# Reading the surface of a PIN domain protein with a minibinder

Let's begin with a methionine. It sits on a helix of our target, a PIN domain-containing protein from Bacillota, with a phenylalanine beside it, and its oily, sulfur-bearing side chain stands out in a site rich in polar residues.

Here is the target: MSGVLLDTNIAVDFLRSQRKSRPKNEKAVFDQQSAVTLIEQLIQDDRDILFSVVTLKELLQYPYISCEEEERINKILPMFSTVLPLDERIGRIAALYSRESAEYREKHIEDCYIAATAAAYRLPLYTKNPKDFEYVKDPSLNIVVPYDYRRANGI

And here is our starting design, a helical minibinder of 78 residues: EDLKLILDFYKNPDKYNRKSLKEVLKELDKLKEELEKRLGPEIKELSALAINQFFLEAVFEGKKEVTIDEVVEWIKKQ

The predicted pose of the binder on its target:
Amino acid sequence: MSGVLLDTNIAVDFLRSQRKSRPKNEKAVFDQQSAVTLIEQLIQDDRDILFSVVTLKELLQYPYISCEEEERINKILPMFSTVLPLDERIGRIAALYSRESAEYREKHIEDCYIAATAAAYRLPLYTKNPKDFEYVKDPSLNIVVPYDYRRANGI
Amino acid sequence: EDLKLILDFYKNPDKYNRKSLKEVLKELDKLKEELEKRLGPEIKELSALAINQFFLEAVFEGKKEVTIDEVVEWIKKQ
């Protein structure tokens, strides 16, 4: 069975759902509930749940990250998921994507590597923000939007 | 009885892996179905967050057992 590569924004929604604090608005409630439901369904379906090491970097990079949040990331994510490393093959794919888009050379380096990781492993890439990947000129990359507050609420 | 496995998961999450998580998920599905019966179908969109918050509080308070009635009453007060 093939796995799924989850983008950083889905990991953020899931980790927020594991905090004691309550979501502040209807969108946050929807997003956090949807992330939990998605991950539960993937576990039940025996789908491999994968994250790029770039996602791990994005989750941990904040200079004032609390001990509680760091522990949550380090203990909860490995229970159900695997972090994929960067390697030369991914680097070559990311370079190709960056050749085709200044956006990936200059600003959205993390998205470029996440897309390259999905392509290298032939994984569907699950994201809330497909526009982050609209400059990828790789027809083999399967972008999936697993939940969307605006679409679910008729906006 | 039904809720003991769920409570144990929240107390000791690092004891669980993909296989043992499936058993916890089965019990969570049963709880979600019971909550829908007692509180109506609209709870389906909120039940995962409500369950998570209830059990995090139960663990913080040191509860040894929790019941479905307690979960229902807790949700009603929210």
């Amino acid at each position: 069975m093939s796995g799924v590569l989850l983008d950083t924004n889905i990991a953020v929604d899931f980790l927020r759902s594991q905090r004691k604090s309550r979501p502040k608005n209807e969108k946050a409630v929807f997003d956090q509930q949807s992330a939990v439901t998605l991950i539960e369904q993937l576990i039940q379906d025996d789908r491999d749940i994968l994250f790029s090491v770039v996602t791990l970097k994005e989750l941990l990079q904040y200079p004032y990250i609390s001990c509680e949040e760091e522990e949550r990331i380090n203990k909860i994510l490995p229970m159900f998921s695997t972090v994929l490393p960067l390697d030369e093959r991914i680097g070559r794919i990311a370079a190709l994507y960056s050749r085709e888009s200044a956006e990936y050379r200059e600003k959205h380096i993390e998205d470029c590597y996440i897309a390259a990781t999905a392509a290298a492993y032939r994984l569907p890439l699950y994201t809330k923000n497909p526009k982050d990947f609209e400059y990828v000129k790789d027809p083999s990359l399967n972008i999936v939007v697993p939940y969307d507050y605006r679409r679910a609420n008729g906006i | 009885e039904d809720l003991k496995l769920i409570l144990d998961f929240y107390k000791n999450p690092d004891k669980y892996n993909r296989k043992s998580l499936k058993e916890v998920l089965k019990e969570l599905d049963k709880l979600k179905e019971e909550l829908e019966k007692r509180l109506g179908p609209e709870i389906k969109e909120l039940s995962a967050l409500a369950i998570n918050q209830f059990f995090l509080e139960a663990v913080f308070e040191g509860k040894k057992e929790v019941t479905i009635d307690e979960v229902v009453e807790w949700i009603k007060k929210q």

Nothing here is measured in a lab: the structures are predicted, and every effect is judged by computation. We compare each mutant with the best design so far, which I'll call the template. All substitutions are in the binder.

## Leu21Val

Leu21, on the binder's second helix, rests against that methionine, the target's Met79. The model says Leu21Val greatly weakens the interface.

The mutant cannot be placed on the target with confidence, so we have no new contacts to inspect. Valine is shorter and branches closer to the backbone, and it may simply fail to reach the methionine. We keep leucine.

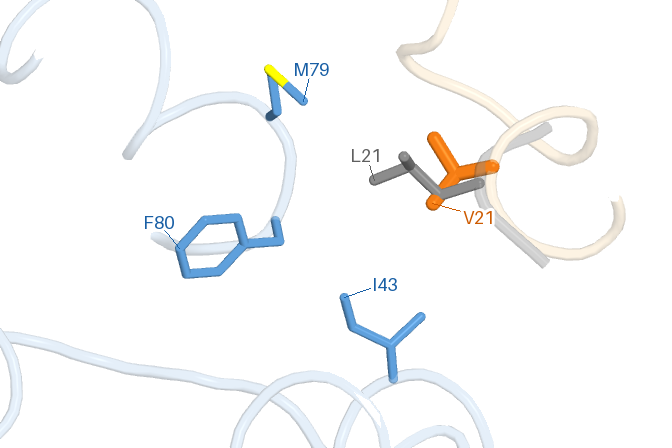
Leu21Val laid onto the template's pose, with the old side chain in gray, the new one in orange, and target residues Ile43, Met79 and Phe80 in blue. The close-ups each come from a single predicted structure, whose polar contacts are dashed; a bond that most other predictions lack is treated as absent in the text.

## Lys32Gln

Farther along that helix, Lys32 forms a salt bridge with the target's Glu40. The prediction flags Lys32Gln for a possible large loss of affinity.

No reliable bound structure emerges. Glutamine can hydrogen bond but has no charge, so I infer that the attraction to the glutamate matters. Lysine stays.

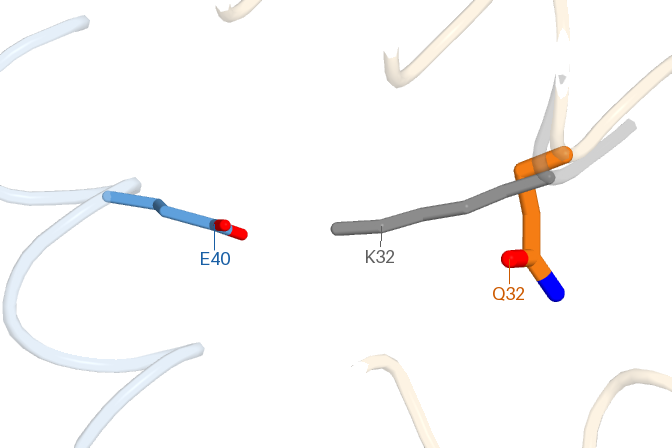
Lys32Gln beside the target's Glu40.

## Leu49Tyr and Leu56Tyr

Now to the binder's fourth helix. Leu49 nestles among the target's Ser17, Val29, Gln32 and Gln33, with a backbone hydrogen bond to Gln33, while Leu56 leans on the target's Gln18. Our calculations indicate that turning both into tyrosine strongly disfavors complex formation.

The binding geometry becomes uncertain. An aromatic ring may be too bulky for the enclosed position 49, but we cannot divide the blame between the substitutions. Neither is kept.

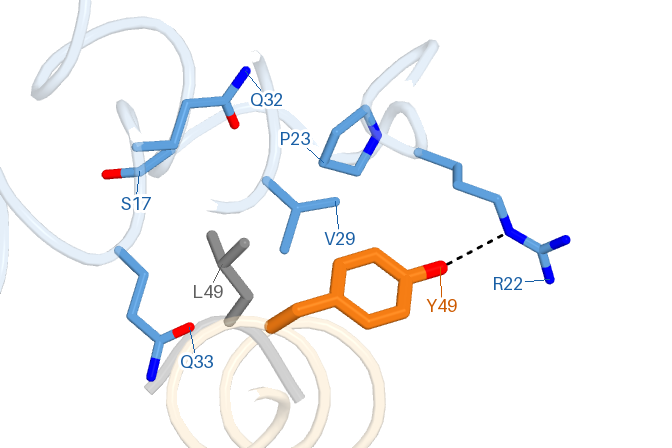
Leu49Tyr among target residues Ser17, Arg22, Pro23, Val29, Gln32 and Gln33.

## Tyr16Gln and Ala48Asn

Tyr16, in a binder loop, just grazes the target's Met79. Ala48, on the fourth helix, lies against the target's Val36 and hydrogen bonds through its backbone to Gln33. With Tyr16Gln and Ala48Asn, the binder may well bind less avidly, according to the prediction.

There is no trustworthy pose to read. Asparagine might crowd the target helix, or the loop might miss its tyrosine. The template stands.

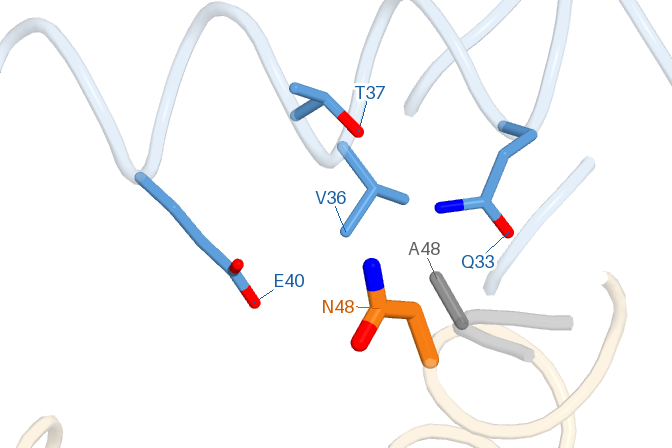
Ala48Asn with target residues Gln33, Val36, Thr37 and Glu40.

## Ala50Leu

Ala50, also on the fourth helix, has no consistent contact with the target. If we make it leucine, the model expects that binding is probably improved.

The leucine makes no lasting contact either, so the contacts don't explain the gain. Perhaps the larger side chain steadies the binder's own packing. This mutant becomes the template.

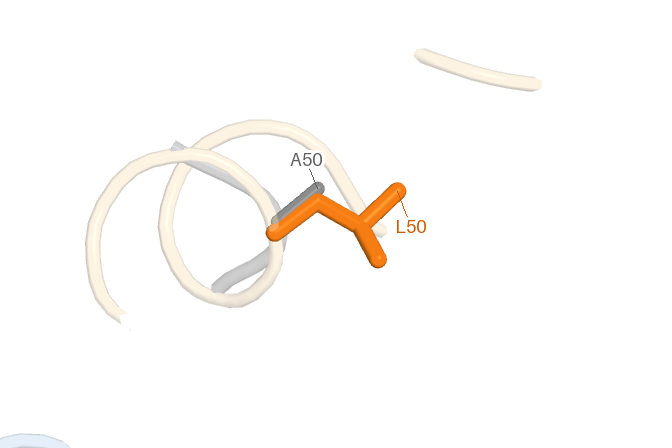
Ala50Leu, with no target residue near enough to be drawn.

## Gln53Thr

A turn farther on, Gln53 brushes a target loop at Lys20, Ser21 and Arg22. Following Gln53Thr, the complex is predicted to be far less stable.

The model no longer settles on a placement, a large effect for such light contact. Threonine is shorter and less comfortable in a helix, so it could cost both reach and local structure. We keep glutamine.

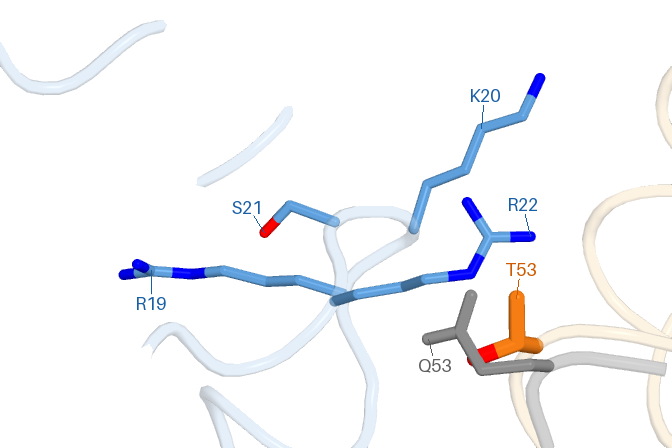
Gln53Thr next to the target's Arg19, Lys20, Ser21 and Arg22.

## Glu57Asp

Another turn along, Glu57 makes a salt bridge with the target's Arg22. The model says Glu57Asp leaves the interface about as strong as before.

The aspartate pairs with the target's Lys20 instead, and elsewhere the binder's Asp14 meets the target's Lys75. This basic loop apparently offers an acid alternative partners. With no clear gain, the template keeps glutamate.

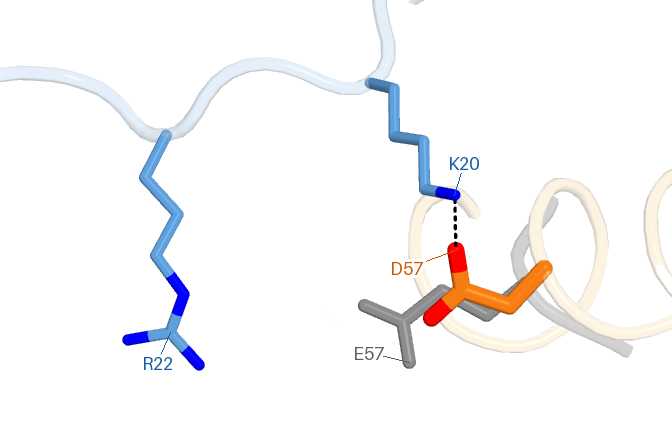
Glu57Asp with the target's Lys20 and Arg22.

## Leu25Ile

Back on the second helix, Leu25 lies across the target's Glu40, Ile43 and Gln44. The prediction flags Leu25Ile for a possible large gain in affinity.

Isoleucine touches those same residues, while over on the fourth helix the binder's Gln53 now presses against the target's Arg22 and hydrogen bonds to it. Moving the branch point toward the backbone may seat the helices more snugly together. This is our new template.

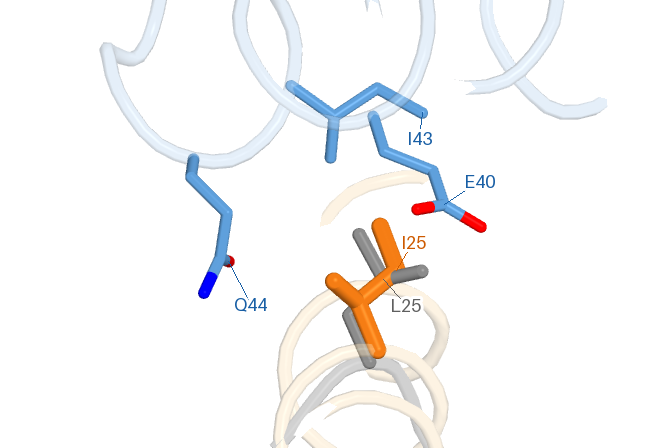
Leu25Ile against target residues Glu40, Ile43 and Gln44.

## Ile25Val

Now we trim that isoleucine, which touches the target's Glu40, Ile43 and Gln44, by one carbon. Our calculations indicate that Ile25Val is roughly neutral toward complex formation.

Valine holds on to Glu40 and Gln44 but lets go of Ile43. The binder's Leu21 picks up the target's Phe80, and the binder's Gln53 loses its hydrogen bond to Arg22, so that bond alone is unlikely to explain the previous gain. The early branch that valine shares with isoleucine is a better candidate. Isoleucine stays.

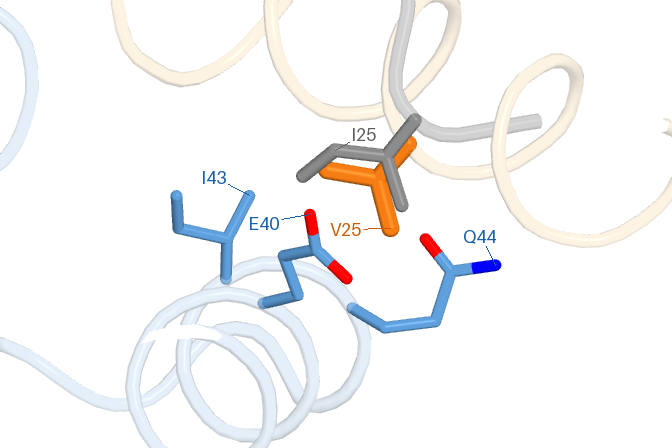
Ile25Val with target residues Glu40, Ile43 and Gln44.

## Asn52Ile

Asn52, on the fourth helix, hydrogen bonds to the target's backbone at Ser17 and Arg19. With Asn52Ile, the model suggests, the binder may well bind much as before.

Isoleucine rests on the target's Gln18 and Val36 instead. The binder's Leu21, Leu56 and Phe60 gain contact with the target's Phe80, Arg19 and Lys20, respectively, while its Ser47 loses a backbone hydrogen bond to the target's Gln33. New packing seems to offset lost hydrogen bonds. We stay with asparagine.

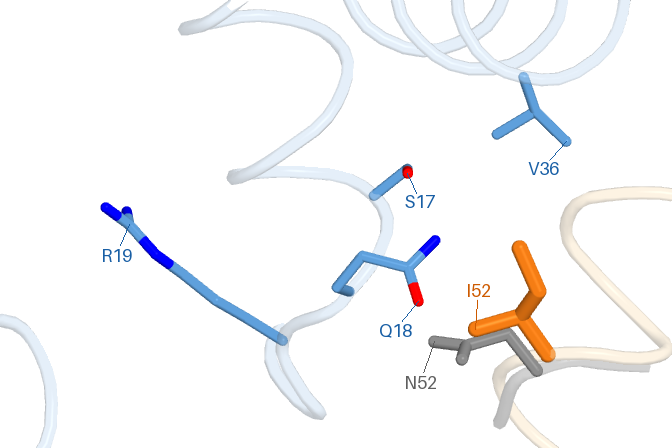
Asn52Ile among the target's Ser17, Gln18, Arg19 and Val36.

## Leu49Phe and Asn52Tyr

In this template, Leu49 is surrounded by the target's Ser17, Pro23, Val29 and Gln32, and Asn52 holds the target backbone nearby. If they become phenylalanine and tyrosine, binding is expected to be severely compromised.

No dependable arrangement comes back. Rings a helical turn apart may overfill this space, though either could be responsible alone. We carry neither forward.

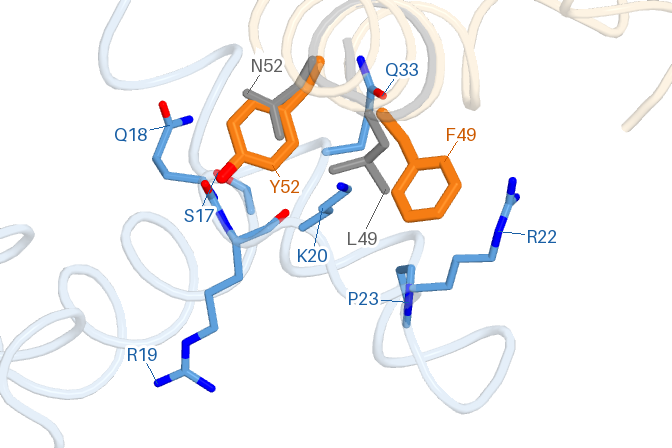
Leu49Phe and Asn52Tyr laid onto the template's pose, near target residues including Ser17, Gln18, Arg19, Pro23 and Gln33.

## Asp14Tyr and Asn52Arg

Asp14, in a binder loop, only skims the target's Lys75, whereas Asn52 bonds to the backbone of the target's Ser17 and Arg19. Following Asp14Tyr and Asn52Arg, the modelled complex is much less stable.

Both newcomers do find partners. Tyrosine lies on Lys75, and arginine bonds to the backbone of Ser17 and Gln18 while also engaging the Gln18 side chain. But the binder's Ser47, Ala48 and Leu56 lose their respective contacts with the target's Gln33, Val36 and Lys20. The long arginine may lever the fourth helix away, although we cannot clear the tyrosine. The template is unchanged.

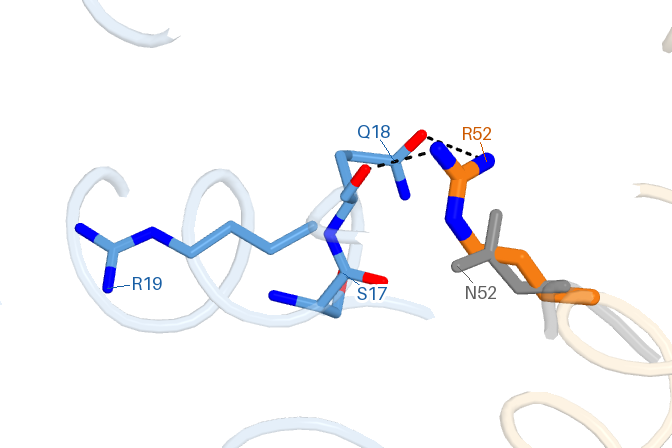
Asn52Arg with the target's Ser17, Gln18 and Arg19.

## Ala48Ser and Phe60Glu

These positions lie toward opposite ends of the fourth helix. Ala48 meets the target's Gln33 and Val36, and Phe60 hardly reaches the target's Lys20. The model says Ala48Ser with Phe60Glu greatly strengthens the interface.

Serine preserves alanine's contacts and adds a side-chain hydrogen bond to Gln33, while glutamate forms a salt bridge with Lys20. The binder's Leu50, Asn52 and Glu57 also settle against the target's Arg22, Gln18 and Lys20, respectively, although its Gln78 gives up a hydrogen bond to Arg22. A small hydroxyl beside an amide and an acid beside a lysine both make chemical sense, and either or both may drive the gain. The pair enters the template.

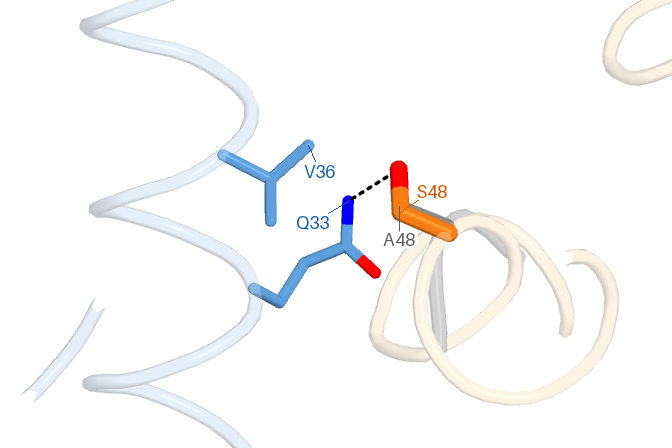
Ala48Ser beside the target's Gln33 and Val36.

## Phe9Asp and Glu45Tyr

Phe9, on the first helix, covers the target's Met79. Glu45, on the third, makes only glancing contact with the target's Val29 and Gln33. The prediction flags Phe9Asp with Glu45Tyr for a possible steep drop in affinity.

Aspartate scarcely reaches the methionine, and tyrosine remains peripheral. The binder's Leu50 and Gln53 no longer lie against the target's Arg22, and its Glu57 leaves Lys20, though its Gln78 regains the bond to Arg22. I suspect the cost comes from putting a charge where a ring covered an oily patch, but this mutant doesn't isolate that. Both are dropped.

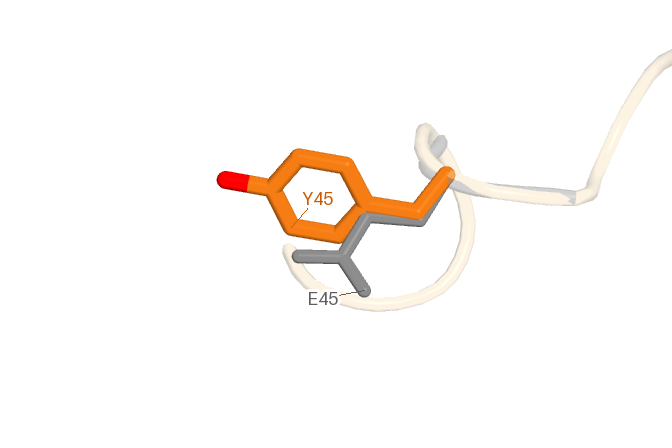
Glu45Tyr, with no target residue close enough to appear.

## Glu60Asp

Glu60, on the fourth helix, pairs with the target's Lys20. Our calculations indicate that shortening it to aspartate makes little difference to complex formation.

The salt bridge survives, presumably because the flexible lysine can meet either acid. Charge seems to matter more here than length. The template keeps glutamate.

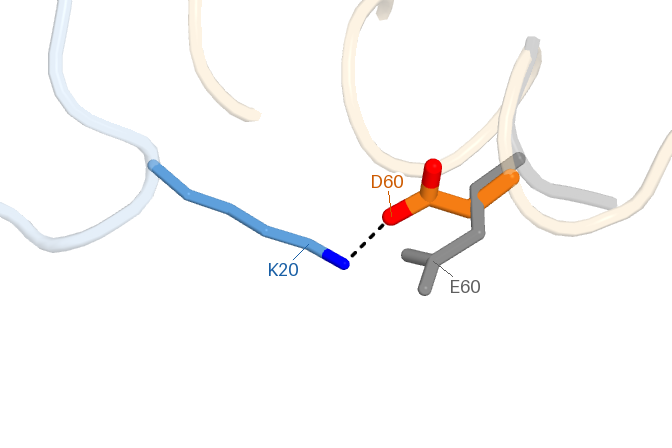
Glu60Asp beside the target's Lys20.

## Ser47Leu

Ser47, early in the fourth helix, hydrogen bonds through its backbone to the target's Gln33. With Ser47Leu, the binder is predicted to bind less avidly.

That bond disappears, leaving only a faint touch. The binder's Leu46 and Gln78 gain contact with the target's Val29 and Arg22, but its Lys22, Leu50 and Glu57 slip off the target's Gln44, Arg22 and Lys20. Serine often caps the start of a helix, so leucine may disturb how this backbone is presented. We keep serine.

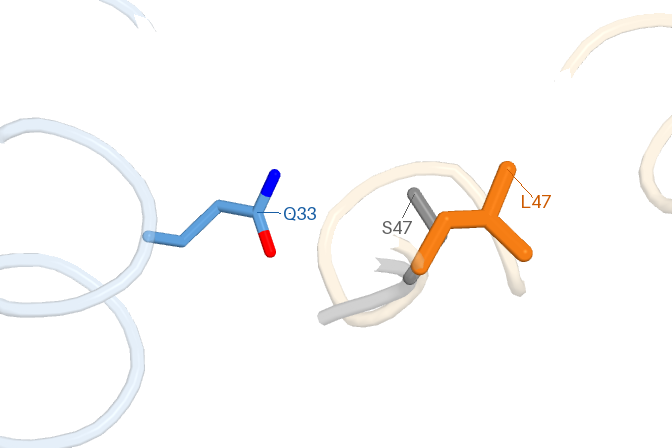
Ser47Leu next to the target's Gln33.

## Arg18Tyr and Leu49Gln

Arg18, on the second helix, lies along the target's Ile43 and Phe80 and hydrogen bonds to the target backbone at Arg47 and Phe80. Leu49 sits among the target's Ser17, Pro23, Val29 and Gln32. If we make Arg18Tyr and Leu49Gln, the model expects binding to be badly compromised.

It offers no convincing bound structure. Tyrosine probably cannot reproduce arginine's hydrogen bonds, and glutamine may be too polar beside proline and valine. Either could account for the loss, and neither is kept.

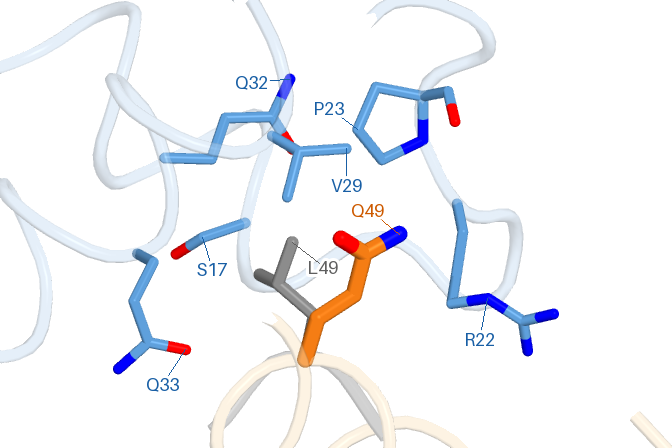
Leu49Gln laid onto the template's pose, among the target's Ser17, Arg22, Pro23, Val29, Gln32 and Gln33.

## What this target asks of a binder

The best design carries Leu25Ile, Ala48Ser, Ala50Leu and Phe60Glu. It has a confidently modelled interface and is predicted to bind far better than the starting design.

Here is its sequence: EDLKLILDFYKNPDKYNRKSLKEVIKELDKLKEELEKRLGPEIKELSSLLINQFFLEAVEEGKKEVTIDEVVEWIKKQ

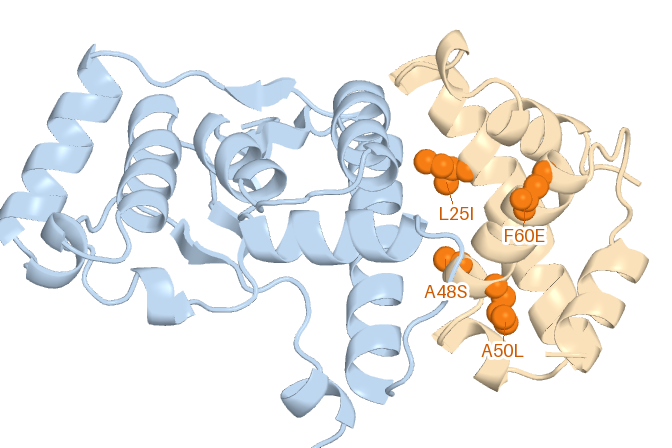
The whole final complex, with the target in pale blue, the binder in pale orange, and side chains that differ from the start as orange spheres.

So what do the predictions favor? On one side of the site, they favor hydrophobic cover for the target's Met79, supplied by the binder's Phe9 and Leu21, with its Arg18 reaching the target backbone nearby. Binder position 25 does best with isoleucine or valine against the target helix bearing Glu40 and Gln44, and position 32 with a positive charge facing Glu40.

On the other side, they favor small residues at binder positions 47 and 48, here serines bonding to the target's Gln33, followed by leucines at 49 and 50. Position 52 accepts asparagine or isoleucine. Facing the target's basic loop at Lys20 and Arg22, the preferred design has glutamine at 53 and acids at 57 and 60, each of which can be glutamate or aspartate.

The predictions argue against valine at binder position 21, losing the charge at 32, leucine at 47 and threonine at 53. More tentatively, because these came in pairs, they discourage an acid at 9, tyrosine at 18, asparagine at 48, aromatic or polar replacements at 49, and very large side chains at 52.